# Reading a nanobody interface on molybdopterin converting factor 2

The starting design is a 119-residue nanobody modelled against a strand-rich surface of molybdopterin converting factor 2 (subunit 1) from Legionellaceae.

Target: MYEYQLIEFSSERKEIQLVSNKSNLQQILAEFYKEKYEQLFDEEGCSKGYISVFINSKQMTSTKDITLRSNDEICIVASISGG

Starting design: QVQLAETGGGLVQPGGARTLSCAASESISSFLLMGWYRQAPGKPRELVAEIIIDGAKRYGDSLKGRFTISRDNAANTVNLQMNNLAPEDTALYYCNAFRAARGGNNDYWGQGTQVTVSS

Here is the predicted structure of the unmutated complex.
Amino acid sequence: MYEYQLIEFSSERKEIQLVSNKSNLQQILAEFYKEKYEQLFDEEGCSKGYISVFINSKQMTSTKDITLRSNDEICIVASISGG
Amino acid sequence: QVQLAETGGGLVQPGGARTLSCAASESISSFLLMGWYRQAPGKPRELVAEIIIDGAKRYGDSLKGRFTISRDNAANTVNLQMNNLAPEDTALYYCNAFRAARGGNNDYWGQGTQVTVSS
């Protein structure tokens, strides 16, 4: 089992510890977001709605084919907040 | 250790304008987010504005349109332009910087600079 920190930056900062047997970023996010995953990302793993994904502060243009290590930090940032 | 220094606070008349500046001891391009929070007495700390490493900006719900955040890479500062200030904007304004790292300290705060709006 791997452990990850998910930090969501939207109207609030939410810090969530994830425990998963997956190391592929797309699978990790799909497991956490479930039916909401397709609202956030397309089939190519690109974000929708001005959402940015960062792994250890390095921006990812797609969640596809990204492999994480245990204790990596996943930051989901709403690039434009309407409040 | 990252250090953040706020400047530009002080007393301002209602309807006035003021620019706050935050200087960092490291390159501001090394942070995922930098921005401003504020806290008035007896209230929780609230987001004022943030700028993300890719240049996108976020604003607090009630502050959109009056405040503008910008980044000056040459001066290594993050600046907050505040317009049409009102007494309810009176608060201690904190600079914040965030950097994600495996197992490290990710959050940095300045000491704060006071902005007081009074007639």

Numbering is sequential along each chain, not by an antibody scheme. All structures and binding changes here are computed predictions, not measurements.

The binder's Leu32 and Leu33 (CDR1), Ile52 and Ile53 (CDR2) and Phe98 (CDR3) cover a hydrophobic patch formed by target Ile7, Phe9, Phe54, Cys75 and Val77. Around it, binder Asp54 and Arg58 hydrogen-bond to target Ser52 and Ser10, while binder Arg102 and Asp107 form salt bridges with target Asp72 and Arg13.

Each step alters the reference, the best design so far. All changes are in the binder.

## Step 1: Leu33Thr/Phe98Met

What happens when two residues on the hydrophobic patch are replaced?

Result: The variant ranks lower. Leu33 and Phe98 both rest on target Phe9, and Phe98 also meets target Ile7. A small polar threonine and a flexible methionine may cover them less well, but the new pose is too uncertain to tell.

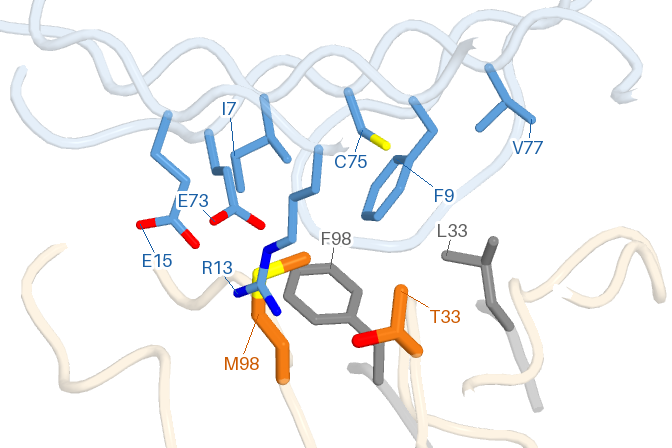
Phe98Met and Leu33Thr near target Ile7 and Phe9, with old side chains gray, new ones orange and target residues blue. Throughout, dashed lines are the polar contacts of just the one model drawn; only those that persist from model to model count as bonds in the text.

## Step 2: Asp54Asn/Arg58Leu

How does removing two charges from CDR2 affect the design?

Result: The pair is predicted to improve binding and becomes the reference. Asn54 keeps the hydrogen bond to target Ser52. Leu58 gives up arginine's bond to the target Ser10 backbone but lies against target Phe9, Ser10 and Ser79, and binder Leu47 now meets target Ser11. Nonpolar packing may suit this edge, though either change could be responsible.

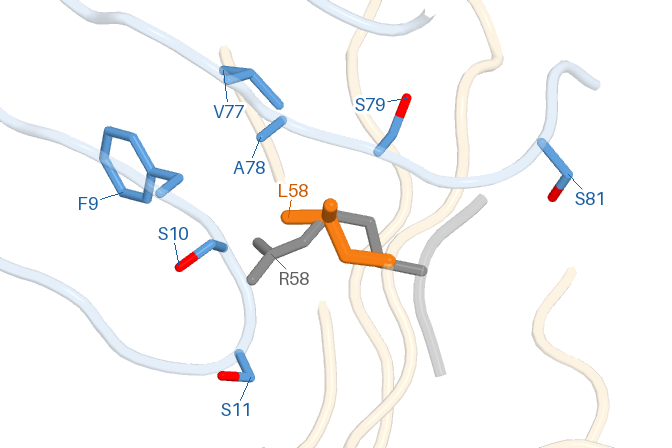
Arg58Leu beside target Phe9, Ser10 and Ser79.

## Step 3: Leu32Arg/Ile52Leu/Ala101Thr

What follows from one change in each CDR?

Result: This design ranks far worse, with no reliable pose. In the reference, Leu32 contacts target Phe54, Ser57 and Cys75, Ile52 contacts target Phe54 and Val77, and Ala101 only grazes the surface. Putting arginine's charge on the hydrophobic patch is a plausible cause, but it is not tested alone.

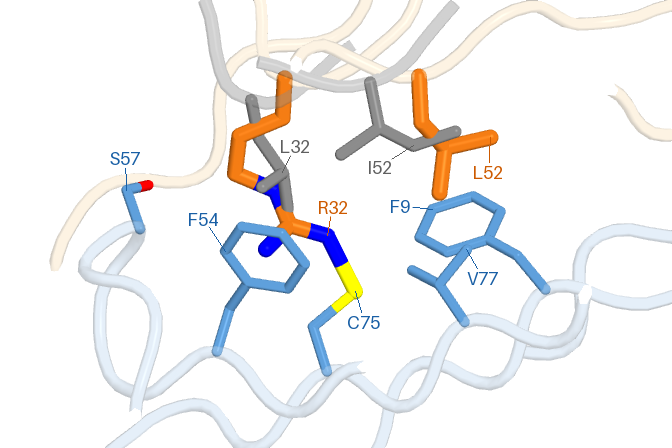
Leu32Arg and Ile52Leu near target Phe54, Cys75 and Val77.

## Step 4: Phe98Tyr

What does adding a hydroxyl to this CDR3 ring do?

Result: It is predicted to impair binding severely. Phe98 sits against target Ile7, Phe9 and Cys75, while the tyrosine variant cannot be placed with confidence. A polar tip may be costly in these largely nonpolar surroundings.

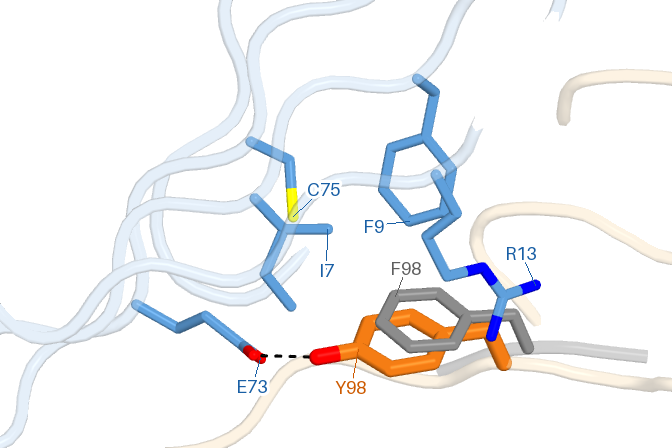
Phe98Tyr among target Ile7, Phe9 and Cys75.

## Step 5: Ala56Val/Asn105Ser/Asn106Lys

How does a larger CDR2 side chain fare alongside two CDR3 changes?

Result: The trio ranks higher and is carried forward. Val56 settles against target Ser79, which alanine only brushes. Ser105 loses asparagine's hydrogen bond to target Glu73, and neither residue at 106 makes a lasting contact.

Elsewhere, binder Asn54, Asp61 and Phe98 gain contacts with target Phe54, Ser11 and Arg13 respectively, while binder Glu50 loses a salt bridge to target Arg13. Better packing may outweigh the losses, but the credit cannot be divided.

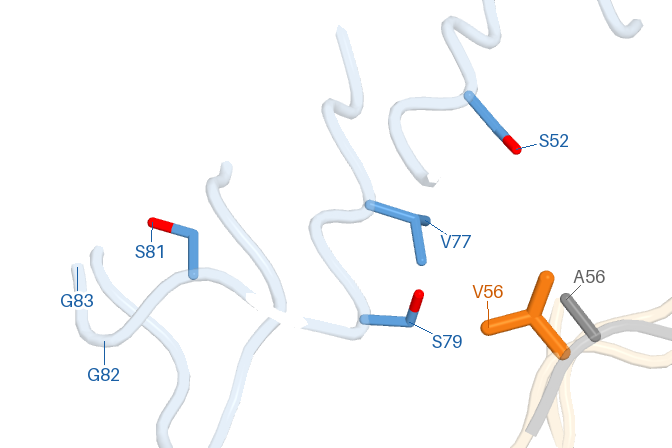
Ala56Val beside target Ser79.

## Step 6: Val56Ala/Leu58Arg/Lys106Asn

What if three positions return to their starting residues?

Result: The design ranks worse. Ala56 scarcely reaches target Ser79. Arg58 hydrogen-bonds to the backbone of target Ser10 and Ala78 but loses leucine's packing against target Val77 and Ser79. Position 106 stays disengaged, and binder Leu47 and Asp61 leave target Ser11. The new hydrogen bonds apparently do not repay these losses.

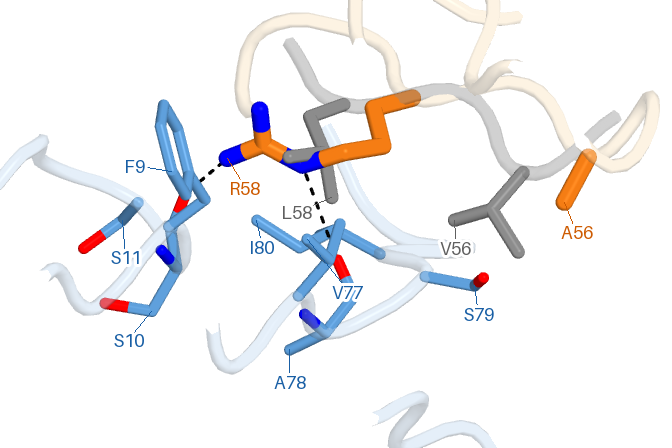
Leu58Arg and Val56Ala near target Ser10, Ala78 and Ser79.

## Step 7: Leu33Met/Ser105Phe

How do a flexible CDR1 side chain and a CDR3 ring fare together?

Result: The ranking falls sharply, and no dependable pose emerges. Leu33 normally lies on target Phe9, and Ser105 just skims target Ile7 and Glu73. Methionine may fit less snugly, or phenylalanine may crowd the loop.

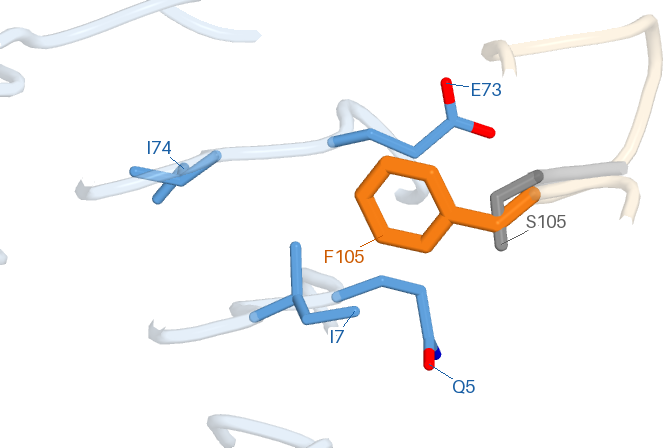
Ser105Phe near target Ile7 and Glu73.

## Step 8: Phe98Tyr

How does tyrosine behave in the current reference?

Result: It ranks lower, though less drastically than in step 4. Tyr98 stays on target Ile7 and Phe9 and hydrogen-bonds to target Glu73, but loses phenylalanine's contacts with target Arg13 and Cys75. Binder Ala100 gains contact with target Ser57. Even with a bonding partner, the hydroxyl seems not to repay the lost packing.

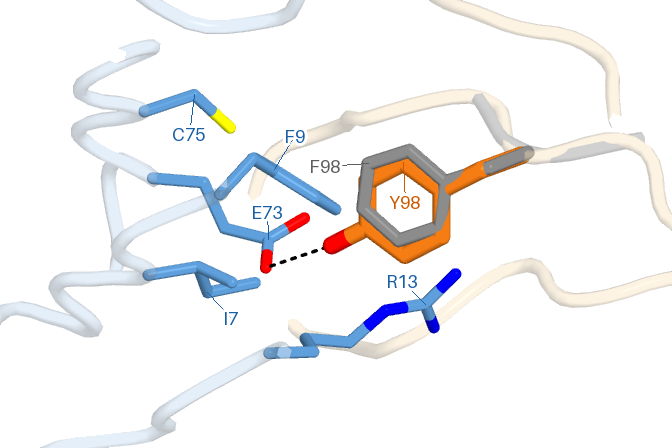
Phe98Tyr with target Phe9, Arg13, Glu73 and Cys75.

## Step 9: Ile52Val/Leu58Trp/Tyr59Arg

What comes of redistributing bulk and charge along CDR2?

Result: Predicted binding weakens. The shorter Val52 keeps target Phe54 but misses target Val77. Trp58 trades target Val77 and Ser79 for Ile80, which Arg59 also grazes. Binder Ile53 leaves target Phe54, and binder Asn54 loses its bond to target Ser52, suggesting that the loop sits less well overall.

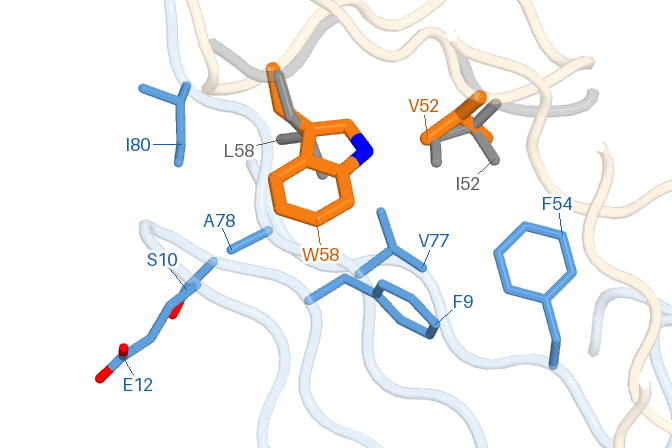
Leu58Trp and Ile52Val near target Phe54, Val77 and Ile80.

## Step 10: Ser29Asn/Ile52Leu/Leu58Arg

What happens when two CDR2 changes accompany one in CDR1?

Result: This combination ranks below the reference. Position 29 makes no stable contact either way. Leu52 keeps target Val77 but loses target Phe54. Arg58 bonds to the target Ser10 backbone and reaches target Ile80, while giving up target Val77 and Ser79. As in step 6, the binder's contacts with target Ser11 disappear, which may contribute.

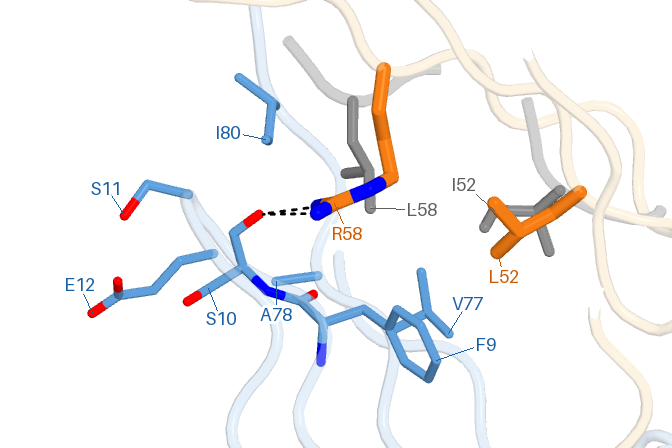
Leu58Arg and Ile52Leu near target Phe9, Ser10 and Val77.

## Step 11: Ser105Thr

Does one extra methyl group in CDR3 matter?

Result: The change is predicted to impair binding. Thr105 loses serine's faint contact with target Ile7 and Glu73. Binder Lys106 gains a salt bridge to target Glu73, but the backbone bonds from binder Arg102 to target Asn56 and from binder Gly103 to target Asn71 vanish. The branched side chain may reshape the loop.

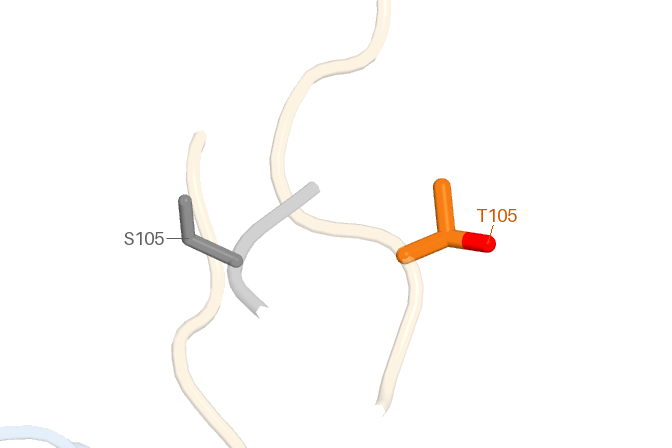
Ser105Thr, with the old binder laid onto the new pose and no target residue close enough to draw.

## Step 12: Lys57Ala/Ser105Asp

What is the effect of removing a positive charge and adding a negative one?

Result: The variant ranks much lower, and its pose is uncertain. In the reference, Lys57 only brushes target Ser79, and Ser105 is similarly peripheral, so lost contacts explain little. Repulsion between Asp105 and target Glu73 is one possibility.

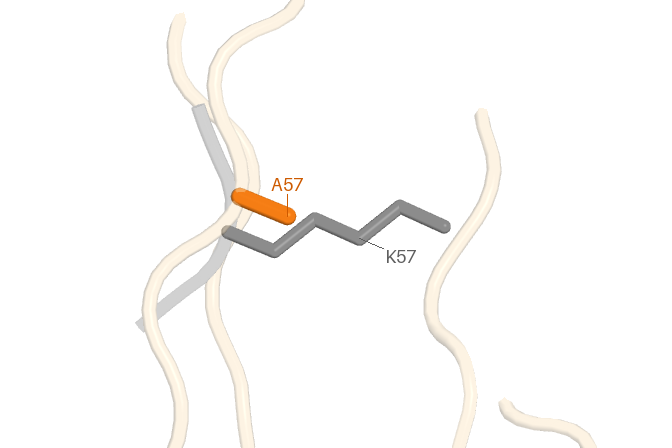
Lys57Ala, with no target residue close enough to draw.

## Step 13: Leu58Phe/Tyr59Leu

What if the aromatic ring moves one position along CDR2?

Result: The design ranks worse. Phe58 keeps leucine's partners and adds target Ala78, while Leu59 loses tyrosine's light touch on target Ser11. Binder Leu47 and Asp61 also leave target Ser11, and binder Phe98 leaves target Cys75. A local gain may be offset by losses elsewhere.

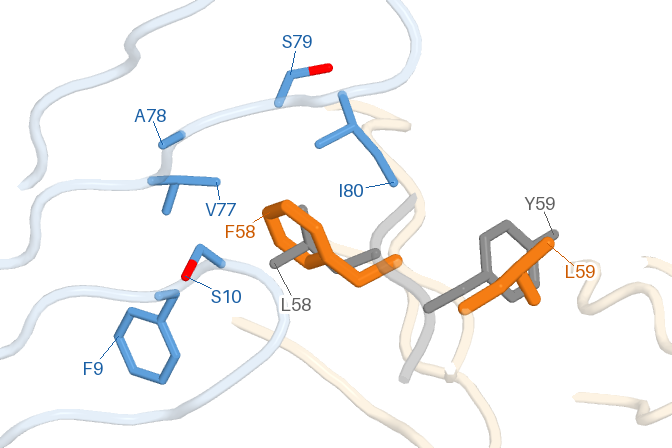
Leu58Phe and Tyr59Leu near target Phe9, Ala78 and Ser79.

## Step 14: Leu32Val/Arg102Ser/Gly104Gln

How do two shorter side chains and a glycine replacement fare?

Result: Predicted binding drops steeply, leaving no trustworthy pose. Serine cannot reproduce Arg102's salt bridge to target Asp72. Glutamine may restrict the backbone where Gly104 bonds to target Glu73, and valine has less reach than Leu32 toward target Phe54 and Cys75. Any of these could contribute.

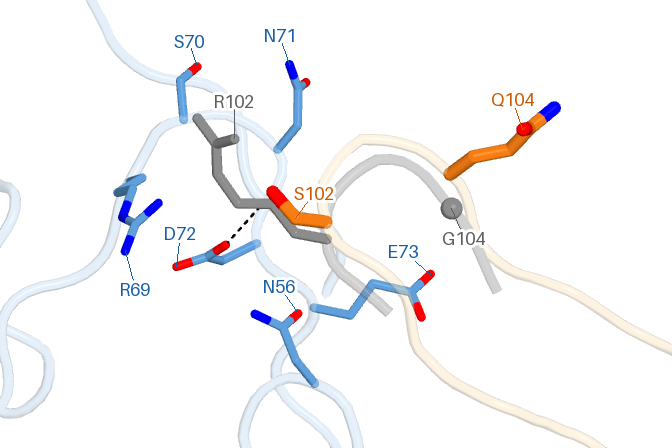
Arg102Ser and Gly104Gln near target Asp72 and Glu73.

## Step 15: Arg99Thr/Arg102Pro/Asp107Gly

What happens when three CDR3 charges are removed?

Result: The variant ranks far lower and has no well-defined pose. Arg99 only grazes target Ser57, but Arg102 and Asp107 supply the salt bridges to target Asp72 and Arg13. Losing those pairings is a likely cause, and proline may also distort the loop.

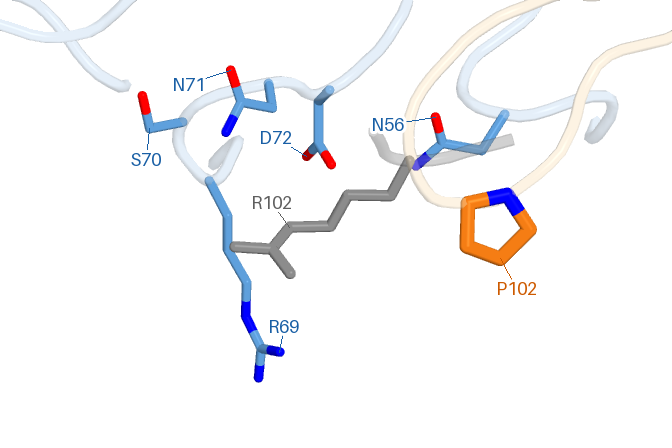
Arg102Pro near target Asn56, Arg69 and Asp72.

## Step 16: Ile52Phe

What does an aromatic ring do at this CDR2 position?

Result: It ranks better and becomes the reference. Phe52 keeps target Val77 and exchanges target Phe54 for Phe9. Binder Leu47, Leu58 and Phe98 lose contact with target Ser11, Val77 and Cys75 respectively, so those contacts are not essential. The ring probably fills the space by target Phe9 and Val77 better than isoleucine does.

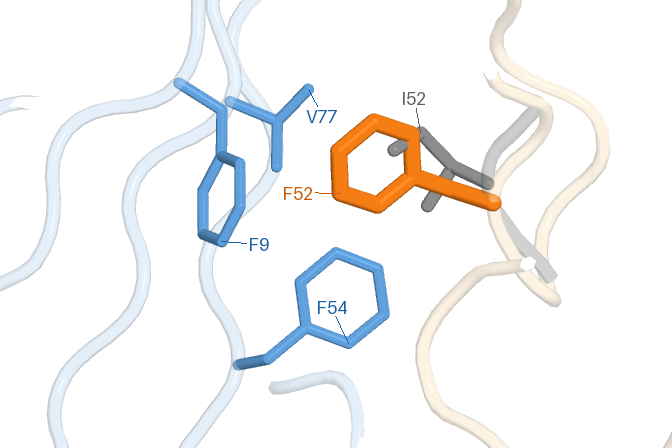
Ile52Phe among target Phe9, Phe54 and Val77.

## The resulting design

The best design carries Ile52Phe/Asp54Asn/Ala56Val/Arg58Leu/Asn105Ser/Asn106Lys. It ranks far above the start, and its interface is predicted with confidence.

Final design: QVQLAETGGGLVQPGGARTLSCAASESISSFLLMGWYRQAPGKPRELVAEIFINGVKLYGDSLKGRFTISRDNAANTVNLQMNNLAPEDTALYYCNAFRAARGGSKDYWGQGTQVTVSS

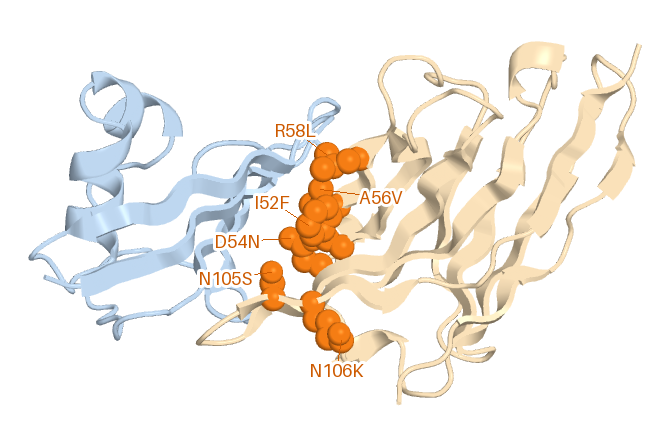
The final complex, with the target pale blue, the binder pale orange and side chains that differ from the start as orange spheres.

## What this target wants

The predictions favor nonpolar coverage of the patch around target Phe9, Phe54 and Val77, supplied by binder Leu32, Leu33, Phe52, Ile53 and Phe98. The two phenylalanines have the clearest support, since both positions are tested alone.

Along the CDR2 edge, the favored combination has neutral Asn54 bonding to target Ser52, with mid-sized hydrophobic Val56 and Leu58 near target Ser79. In CDR3, the best design retains Arg102 against target Asp72, Asn96 and Asp107 against target Arg13, and a small serine at 105 beside the loop's backbone hydrogen bonds.

The predictions disfavor tyrosine at 98 and threonine at 105. With less certainty, because the changes come in groups, they argue against polar or charged residues on the patch, arginine or aromatics at 58, bulk or negative charge at 105, and removing the CDR3 salt bridges. A new hydrogen bond or salt bridge should be weighed against whatever it displaces.